Side-chain replacements in a minibinder against a Pseudomonas DUF3077 protein

The target is a DUF3077 domain-containing protein from Pseudomonas, possibly just one domain of it: MSTSFQGNTTGHTAFAKYNARNQPLFSVNAGVSCEEALEHASVLTDCINKLTLQAGMNDDSSAAWAAHYLGDMVKAIIDDVTTSLQFPTEDRP

The starting binder has 89 residues: MKKKKKKIDIKIFKEFAEKALETLKKILKIFKKFADKATEKEKKEFKKAEKELEKLEKEISNDYISIPAIIAEILQVQIKILRIIIKLI

Structure prediction before any mutation:
Amino acid sequence: MSTSFQGNTTGHTAFAKYNARNQPLFSVNAGVSCEEALEHASVLTDCINKLTLQAGMNDDSSAAWAAHYLGDMVKAIIDDVTTSLQFPTEDRP
Amino acid sequence: MKKKKKKIDIKIFKEFAEKALETLKKILKIFKKFADKATEKEKKEFKKAEKELEKLEKEISNDYISIPAIIAEILQVQIKILRIIIKLI
């Protein structure tokens, strides 16, 4: 069953802002299907859930930082897909 | 010595929880774009997720509730709704 036709990532979502100037280190690449991007976001979110519980249960700062880092990736994917769905590029005259 | 790692910094978790809530809001917005394809059961799950979002927003401001537990709840809602969206796309 094919459902993959609702657009692609825009490539306009930058993330991993580490410095005082709030400059992003990474961005979501343009042209990835939104379905594939969301599948990655789902997998990552499951991993993050486990890391977050590990961090809270054991005061494991490494697990907390990993969850935070991967969470930035998920947020960026979701932001990019949201933009893609709100501003389709196919409405030119 | 880039950062001080003794116990889990509550600031890290709070920032993460806030970002996770923002992400969940966006995921729910994505669902709305495909709501016409959703079954009644899936629409019910979406409504439940909206209520859970409101609850979790209040809990994140409550210092008596464990932030890692709140994050875990947010992520579980994210996963549930993401799986529905992937089926609808």

The site is mostly helical. Binder helix 3 runs along the target from Glu35 to Gly56, where leucines alternate with polar and acidic residues. Binder helix 1 follows the stretch from Ala64 to Leu85, with its Lys19 and Lys26 forming salt bridges to the target's Asp72 and Asp79. Every structure and outcome here is computed rather than measured, so effects on binding are predictions, however plausible. Each design modifies the best one so far, the incumbent, and is compared with it.

What does I79V do in helix 3? The design is level with the incumbent by the score, and is not kept. Valine touches the target's Thr45 and Asp46 just as isoleucine does. Both are branched and nonpolar, and the extra carbon of isoleucine appears to add little here.

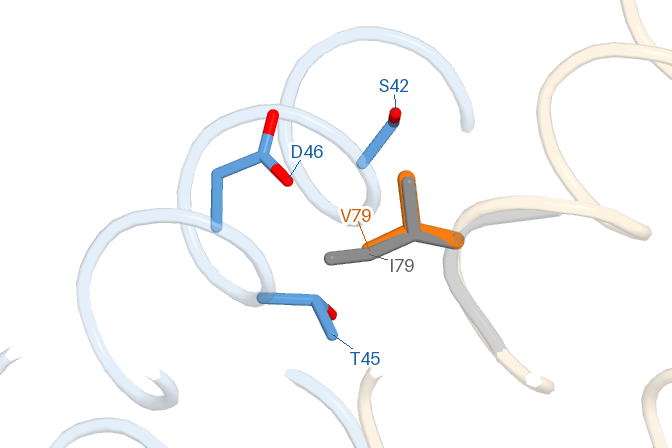
I79V beside target Ser42, Thr45 and Asp46, with the old side chain in gray, the new one in orange and target residues in blue. Here and below, any dashes link polar atoms that lie close in one sampled model; the text goes by what most predictions agree on, which may be fewer bonds.

How do I8R, in a loop, and E15W, in helix 1, fare together? By the score, the pair is inferior. Binder Ile8 grazes the target's Ser61, while arginine finds no steady partner. Trp15 rests on target His68, which glutamate only brushes, but binder Ile12 loses its hold on that histidine. The large ring may merely trade one contact for another, though either replacement could be responsible.

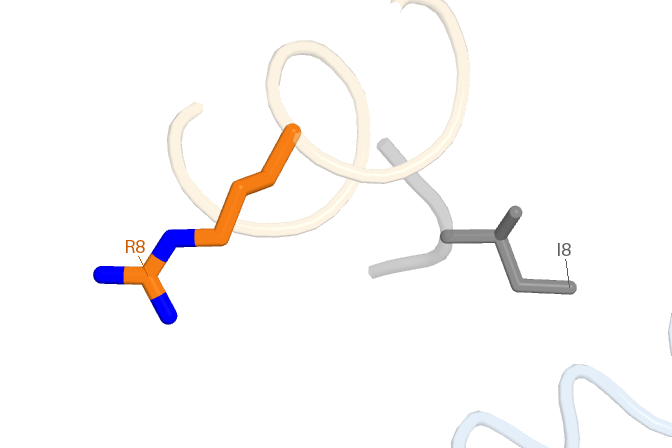
I8R, with the old binder laid onto the new pose and no target residue close enough to draw.

What about K87N, near the end of helix 3? It is far inferior by the score. Binder Lys87 has no steady contact with the target, yet the variant cannot be placed with confidence. The contacts do not explain this. Asparagine is a poorer helix former than lysine, so an effect on the binder's own fold is one possibility.

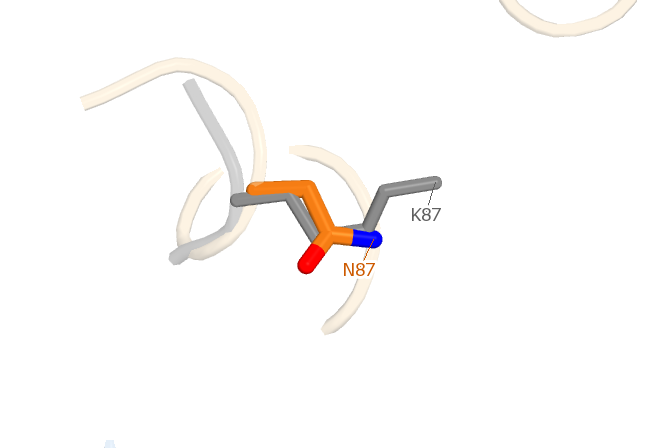
K87N, with no target residue near enough to be shown.

Can histidine stand in for lysine in helix 1, as K26H? This design is far inferior by the score, and its position on the target is uncertain. Binder Lys26 makes a salt bridge with target Asp79. Histidine is shorter and mostly uncharged at neutral pH, so it probably cannot maintain that pairing.

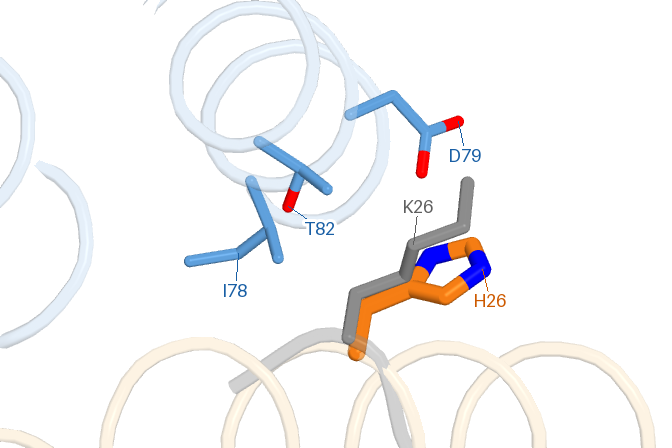
K26H with target Ile78, Asp79 and Thr82.

What comes of I71L with I86M, both in helix 3? The score puts them far below the incumbent, and no reliable complex emerges. In the incumbent, Ile71 sits against target Thr52, and Ile86 against Leu38 and Glu39. Both replacements stay hydrophobic but give up the branch next to the backbone. Shape may therefore matter at one or both sites.

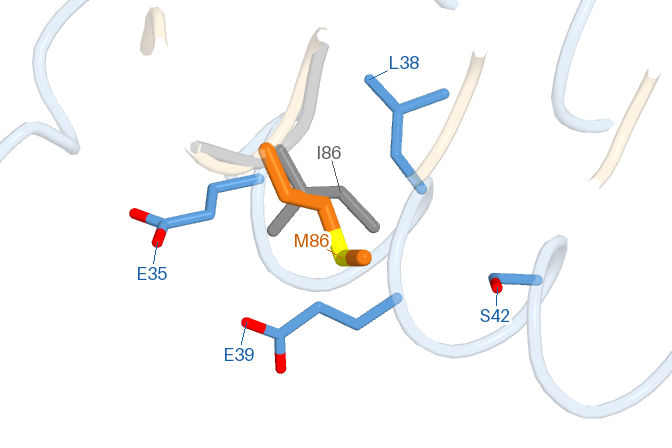
I86M near target Glu35, Leu38, Glu39 and Ser42, with the variant laid onto the earlier design's pose.

How does K33Y play out in helix 1? It is superior by the score and becomes the incumbent. Lysine and tyrosine both lie against the target's Leu85, but an aromatic ring offers a broader, stiffer nonpolar face than a flexible charged chain. That plausibly accounts for the gain, which comes even as binder Leu82 loses contact with target Ala41.

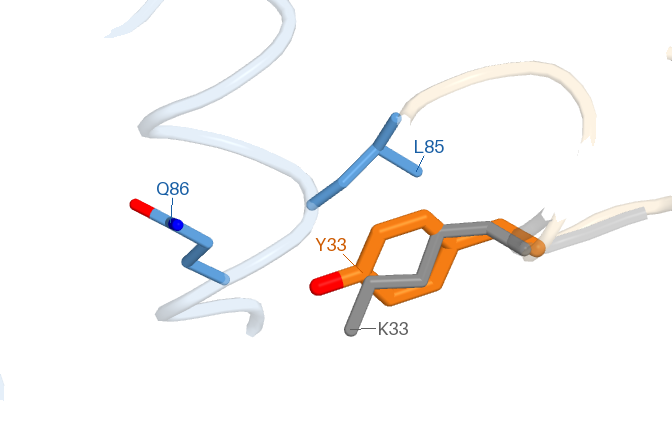
K33Y next to target Leu85 and Gln86.

Does A72E, in helix 3, make a difference? The score is about the same, so alanine stays. Either side chain only skims the target's Asn49 and Leu53. The acid can presumably point toward solvent, where it neither pays for burial nor gains a partner.

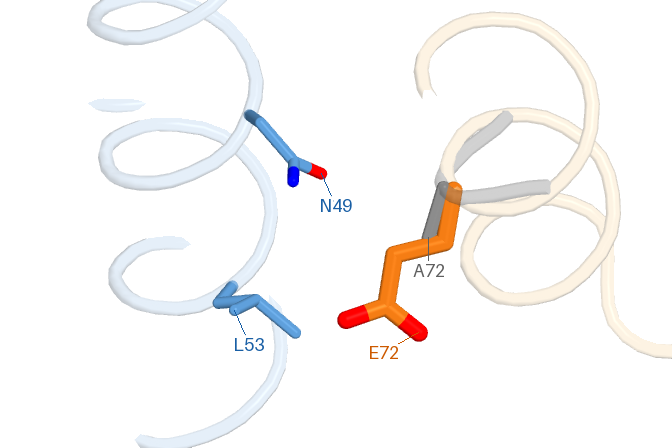
A72E alongside target Asn49 and Leu53.

What happens with K4L in the opening loop and L82Y in helix 3? The result is inferior by the score. Leu4 reaches target Trp65, where lysine only grazes Asp59. Binder Leu82 touches just Ser42 on the target, whereas tyrosine adds Ala41, Thr45 and Ile78 and a hydrogen bond to Thr45. Binder Ala72 also gains target Leu53. These additions leave the decline unexplained, and show that more contact need not mean stronger predicted binding.

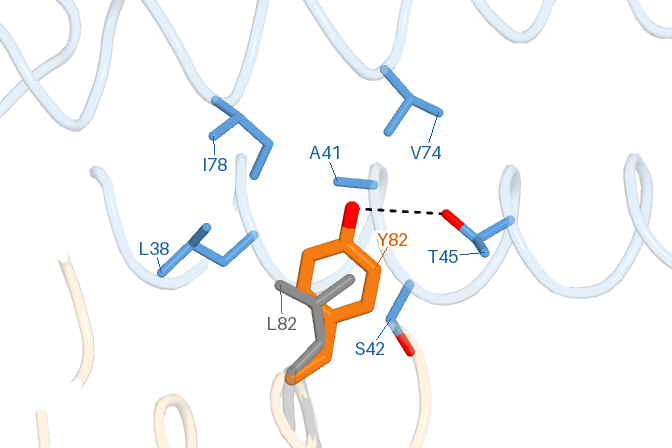
L82Y among target Leu38, Ala41, Ser42, Thr45, Val74 and Ile78.

And L82R combined with I86L? By the score this is far inferior, with no trustworthy placement of the binder. The incumbent's Leu82 covers target Ser42, and its Ile86 covers Leu38 and Glu39. Arginine may bring too much length and charge to a snug spot, or leucine may fit differently from isoleucine. The pair does not separate these explanations.

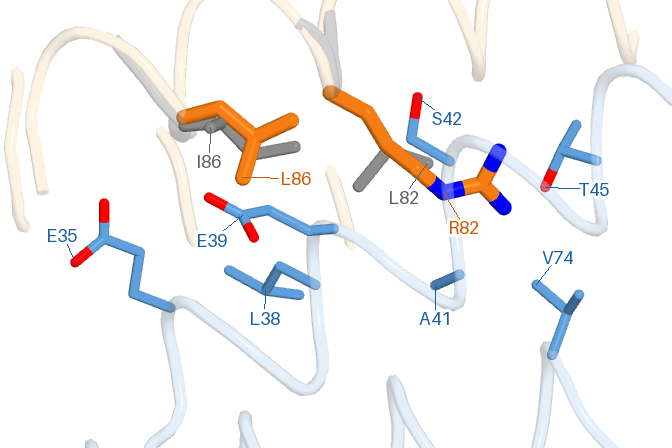
L82R and I86L, laid onto the earlier design's pose, near target Leu38, Glu39, Ala41, Ser42 and Thr45.

Where do L75M and I85E, both in helix 3, lead? They give a design that is inferior by the score, and the binder sits differently. Leu75 lies on target Thr45, Ile48 and Asn49, but Met75 meets Gly71, Val74, Lys75 and Ile78 instead. Binder position 85 goes from brushing target Leu38 to brushing target Leu85. A longer side chain or a new charge could disturb the original arrangement.

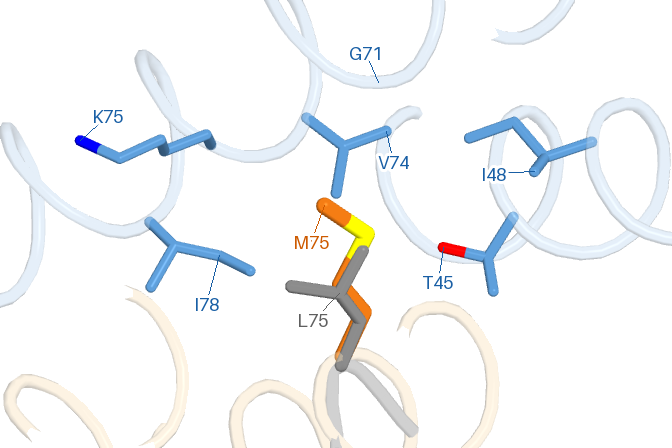
L75M with target Thr45, Ile48, Gly71, Val74, Lys75 and Ile78, the old binder laid onto the new pose.

How does helix 3 respond to Q76Y and I86H? The design comes out far inferior by the score. Tyr76 leans on target Asn49, which glutamine hardly reaches. His86 keeps target Glu39 but loses Leu38. Removing a hydrophobic partner from that leucine is a plausible cost, although the tyrosine may contribute too.

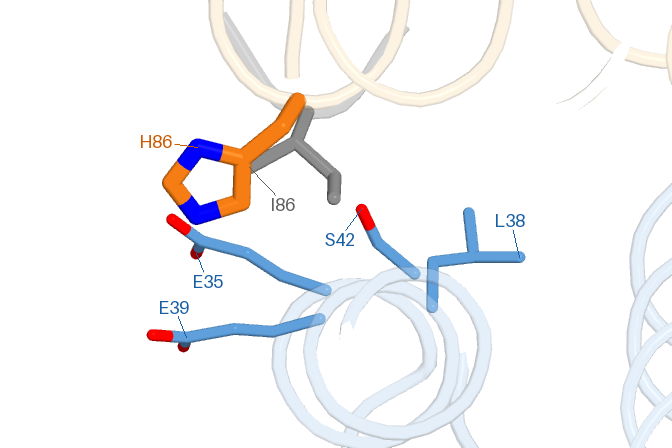
I86H facing target Glu35, Leu38, Glu39 and Ser42.

What follows from K29Q in helix 1 and I85W in helix 3? The score marks the pair as far inferior, and the modelled complex is unreliable. Both original residues are marginal to the interface, with Lys29 skimming target Thr82 and Gln86, and Ile85 skimming Leu38. Such light contacts explain little, though tryptophan's bulk might crowd the binder's own helices.

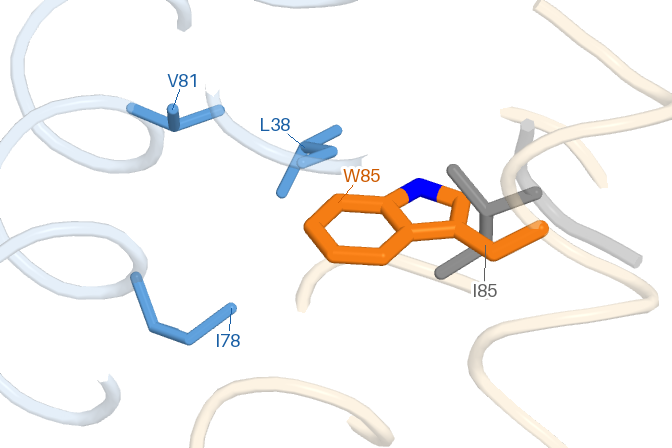
I85W near target Leu38, Ile78 and Val81.

What if an aromatic ring leaves helix 1 and another enters helix 3, through F34M and A72Y? This design is inferior by the score. Binder Phe34 touches both Phe5 and Leu85 of the target, while methionine keeps only Phe5. Tyr72 presses on target Asn49 and makes a backbone hydrogen bond to it, where alanine is barely in contact. Thinner cover over Leu85 may outweigh that gain, but neither replacement is tested alone.

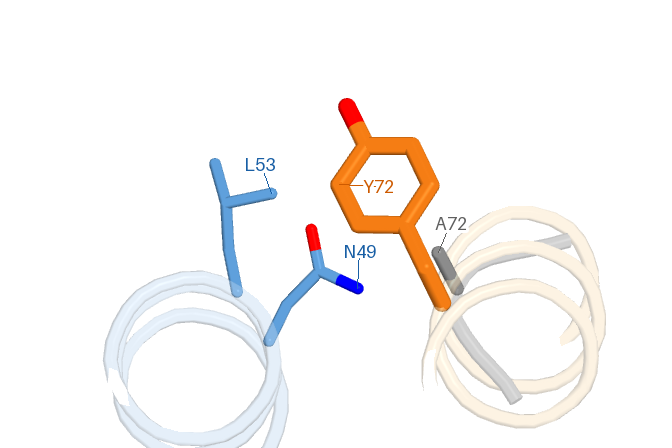
A72Y with target Asn49 and Leu53.

Does I89M matter at the binder's tip? The score hardly moves, and the incumbent stands. Isoleucine touches target Phe5 and Glu35, whereas methionine touches Cys34, Glu35 and Leu38. Binder Lys26 also stops packing against target Asp79. The terminus seems loose enough to accept either nonpolar side chain.

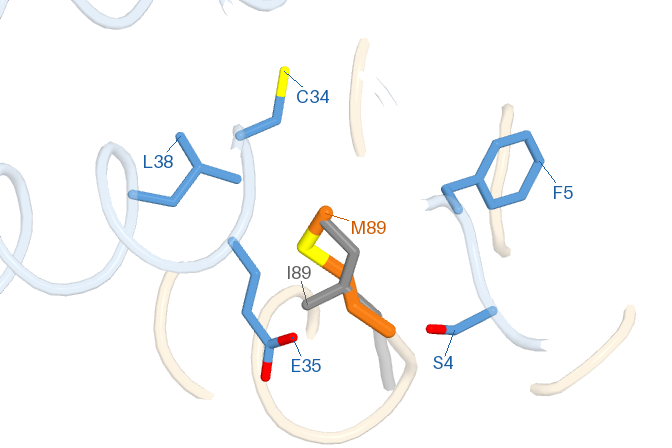
I89M amid target Ser4, Phe5, Cys34, Glu35 and Leu38.

What is the effect of K3N in the opening loop with L75T in helix 3? Superior by the score, this design takes over as the incumbent. Neither residue at position 3 has a steady target contact. Thr75 retains leucine's contacts with target Thr45, Ile48 and Asn49, and adds a hydrogen bond to Asn49. Binder Ala72 gains a backbone hydrogen bond to Asn49 and contact with Leu53, and binder Phe16 gains target His68. Threonine, offering both a methyl and a hydroxyl to this partly polar patch, is the likelier cause, though it is not isolated.

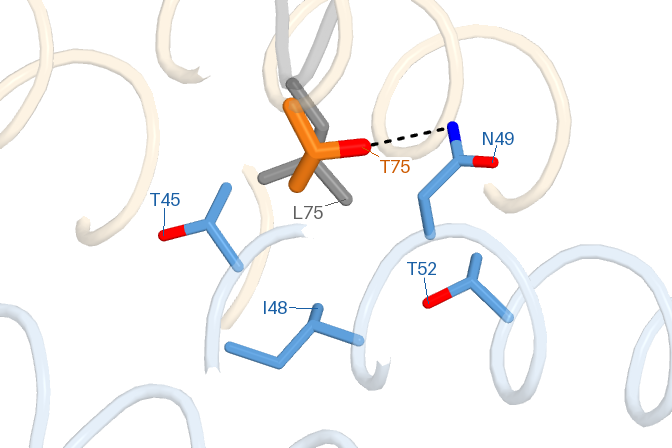
L75T against target Thr45, Ile48, Asn49 and Thr52.

What about I71P together with T75L, which restores the leucine? The combination is inferior by the score, so Ile71 and Thr75 remain. Proline scarcely reaches target Thr52, on which isoleucine rests, and can also distort a helix. The hydrogen bonds from binder positions 75 and 72 to target Asn49 both disappear. Binder Phe13 loses target Ala64, while Ile8 gains Asp60 and Ser61. This fits a useful role for threonine, but proline clouds the comparison.

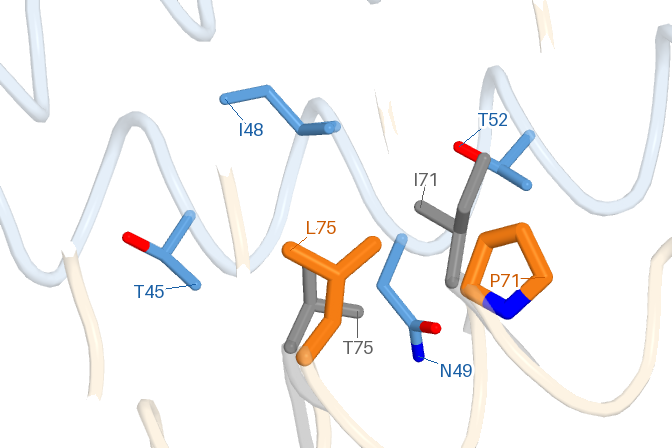
T75L and I71P with target Thr45, Ile48, Asn49 and Thr52.

How do the helix 1 neighbors E15K and F16I fare? By the score they are superior, and both are carried forward. Lys15 lies against target His68, where the incumbent's glutamate has no steady contact. Ile16 keeps target Ala67 and His68 but gives up phenylalanine's contact with Ile48. Binder Ile8 gains target Asp60 and Ser61, and Ile12 gains Ala64. A smaller residue at 16 may let this end settle closer, though the lysine could matter as much.

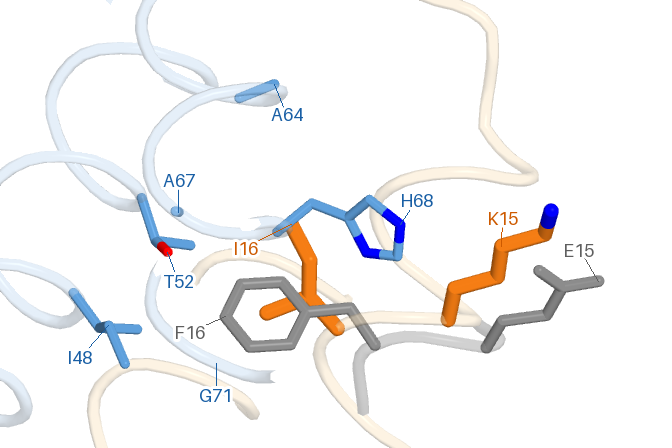
F16I and E15K with target Ile48, Thr52, Ala64, Ala67, His68 and Gly71.

That design is the best overall. It carries K3N, E15K, F16I, K33Y and L75T, has a confidently predicted interface, and is far superior to the start by the score.

Its sequence is: MKNKKKKIDIKIFKKIAEKALETLKKILKIFKYFADKATEKEKKEFKKAEKELEKLEKEISNDYISIPAIIAEITQVQIKILRIIIKLI

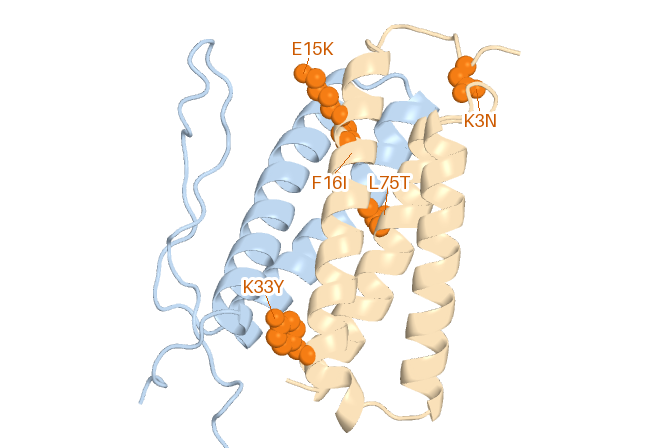
The whole final complex, with the target in pale blue, the binder in pale orange and side chains that differ from the start as orange spheres.

For this target, the predictions favor two helices with mostly nonpolar faces and a few well-placed polar groups. On helix 1, they favor aromatic rings at binder positions 33 and 34 over target Leu85, and lysine at 26 opposite Asp79. The Lys19 salt bridge to target Asp72 persists but is untested. Near target Ala64 to His68, they favor isoleucines at binder positions 8, 12 and 16, with lysine at 15.

On helix 3, they favor threonine at 75 beside target Asn49 and compact hydrophobic residues elsewhere: Ile71 on target Thr52, isoleucine or valine at 79 on Thr45, Leu82 on Ser42, and Ile86 on Leu38. Position 72 tolerates glutamate, and 89 tolerates methionine.

The clearest replacements to avoid are histidine at 26 and asparagine at 87, each costly on its own. Bulky or charged residues at 82 and 85, and departures from isoleucine at 71 or 86, also fare poorly in the predictions, though that evidence comes entirely from paired replacements.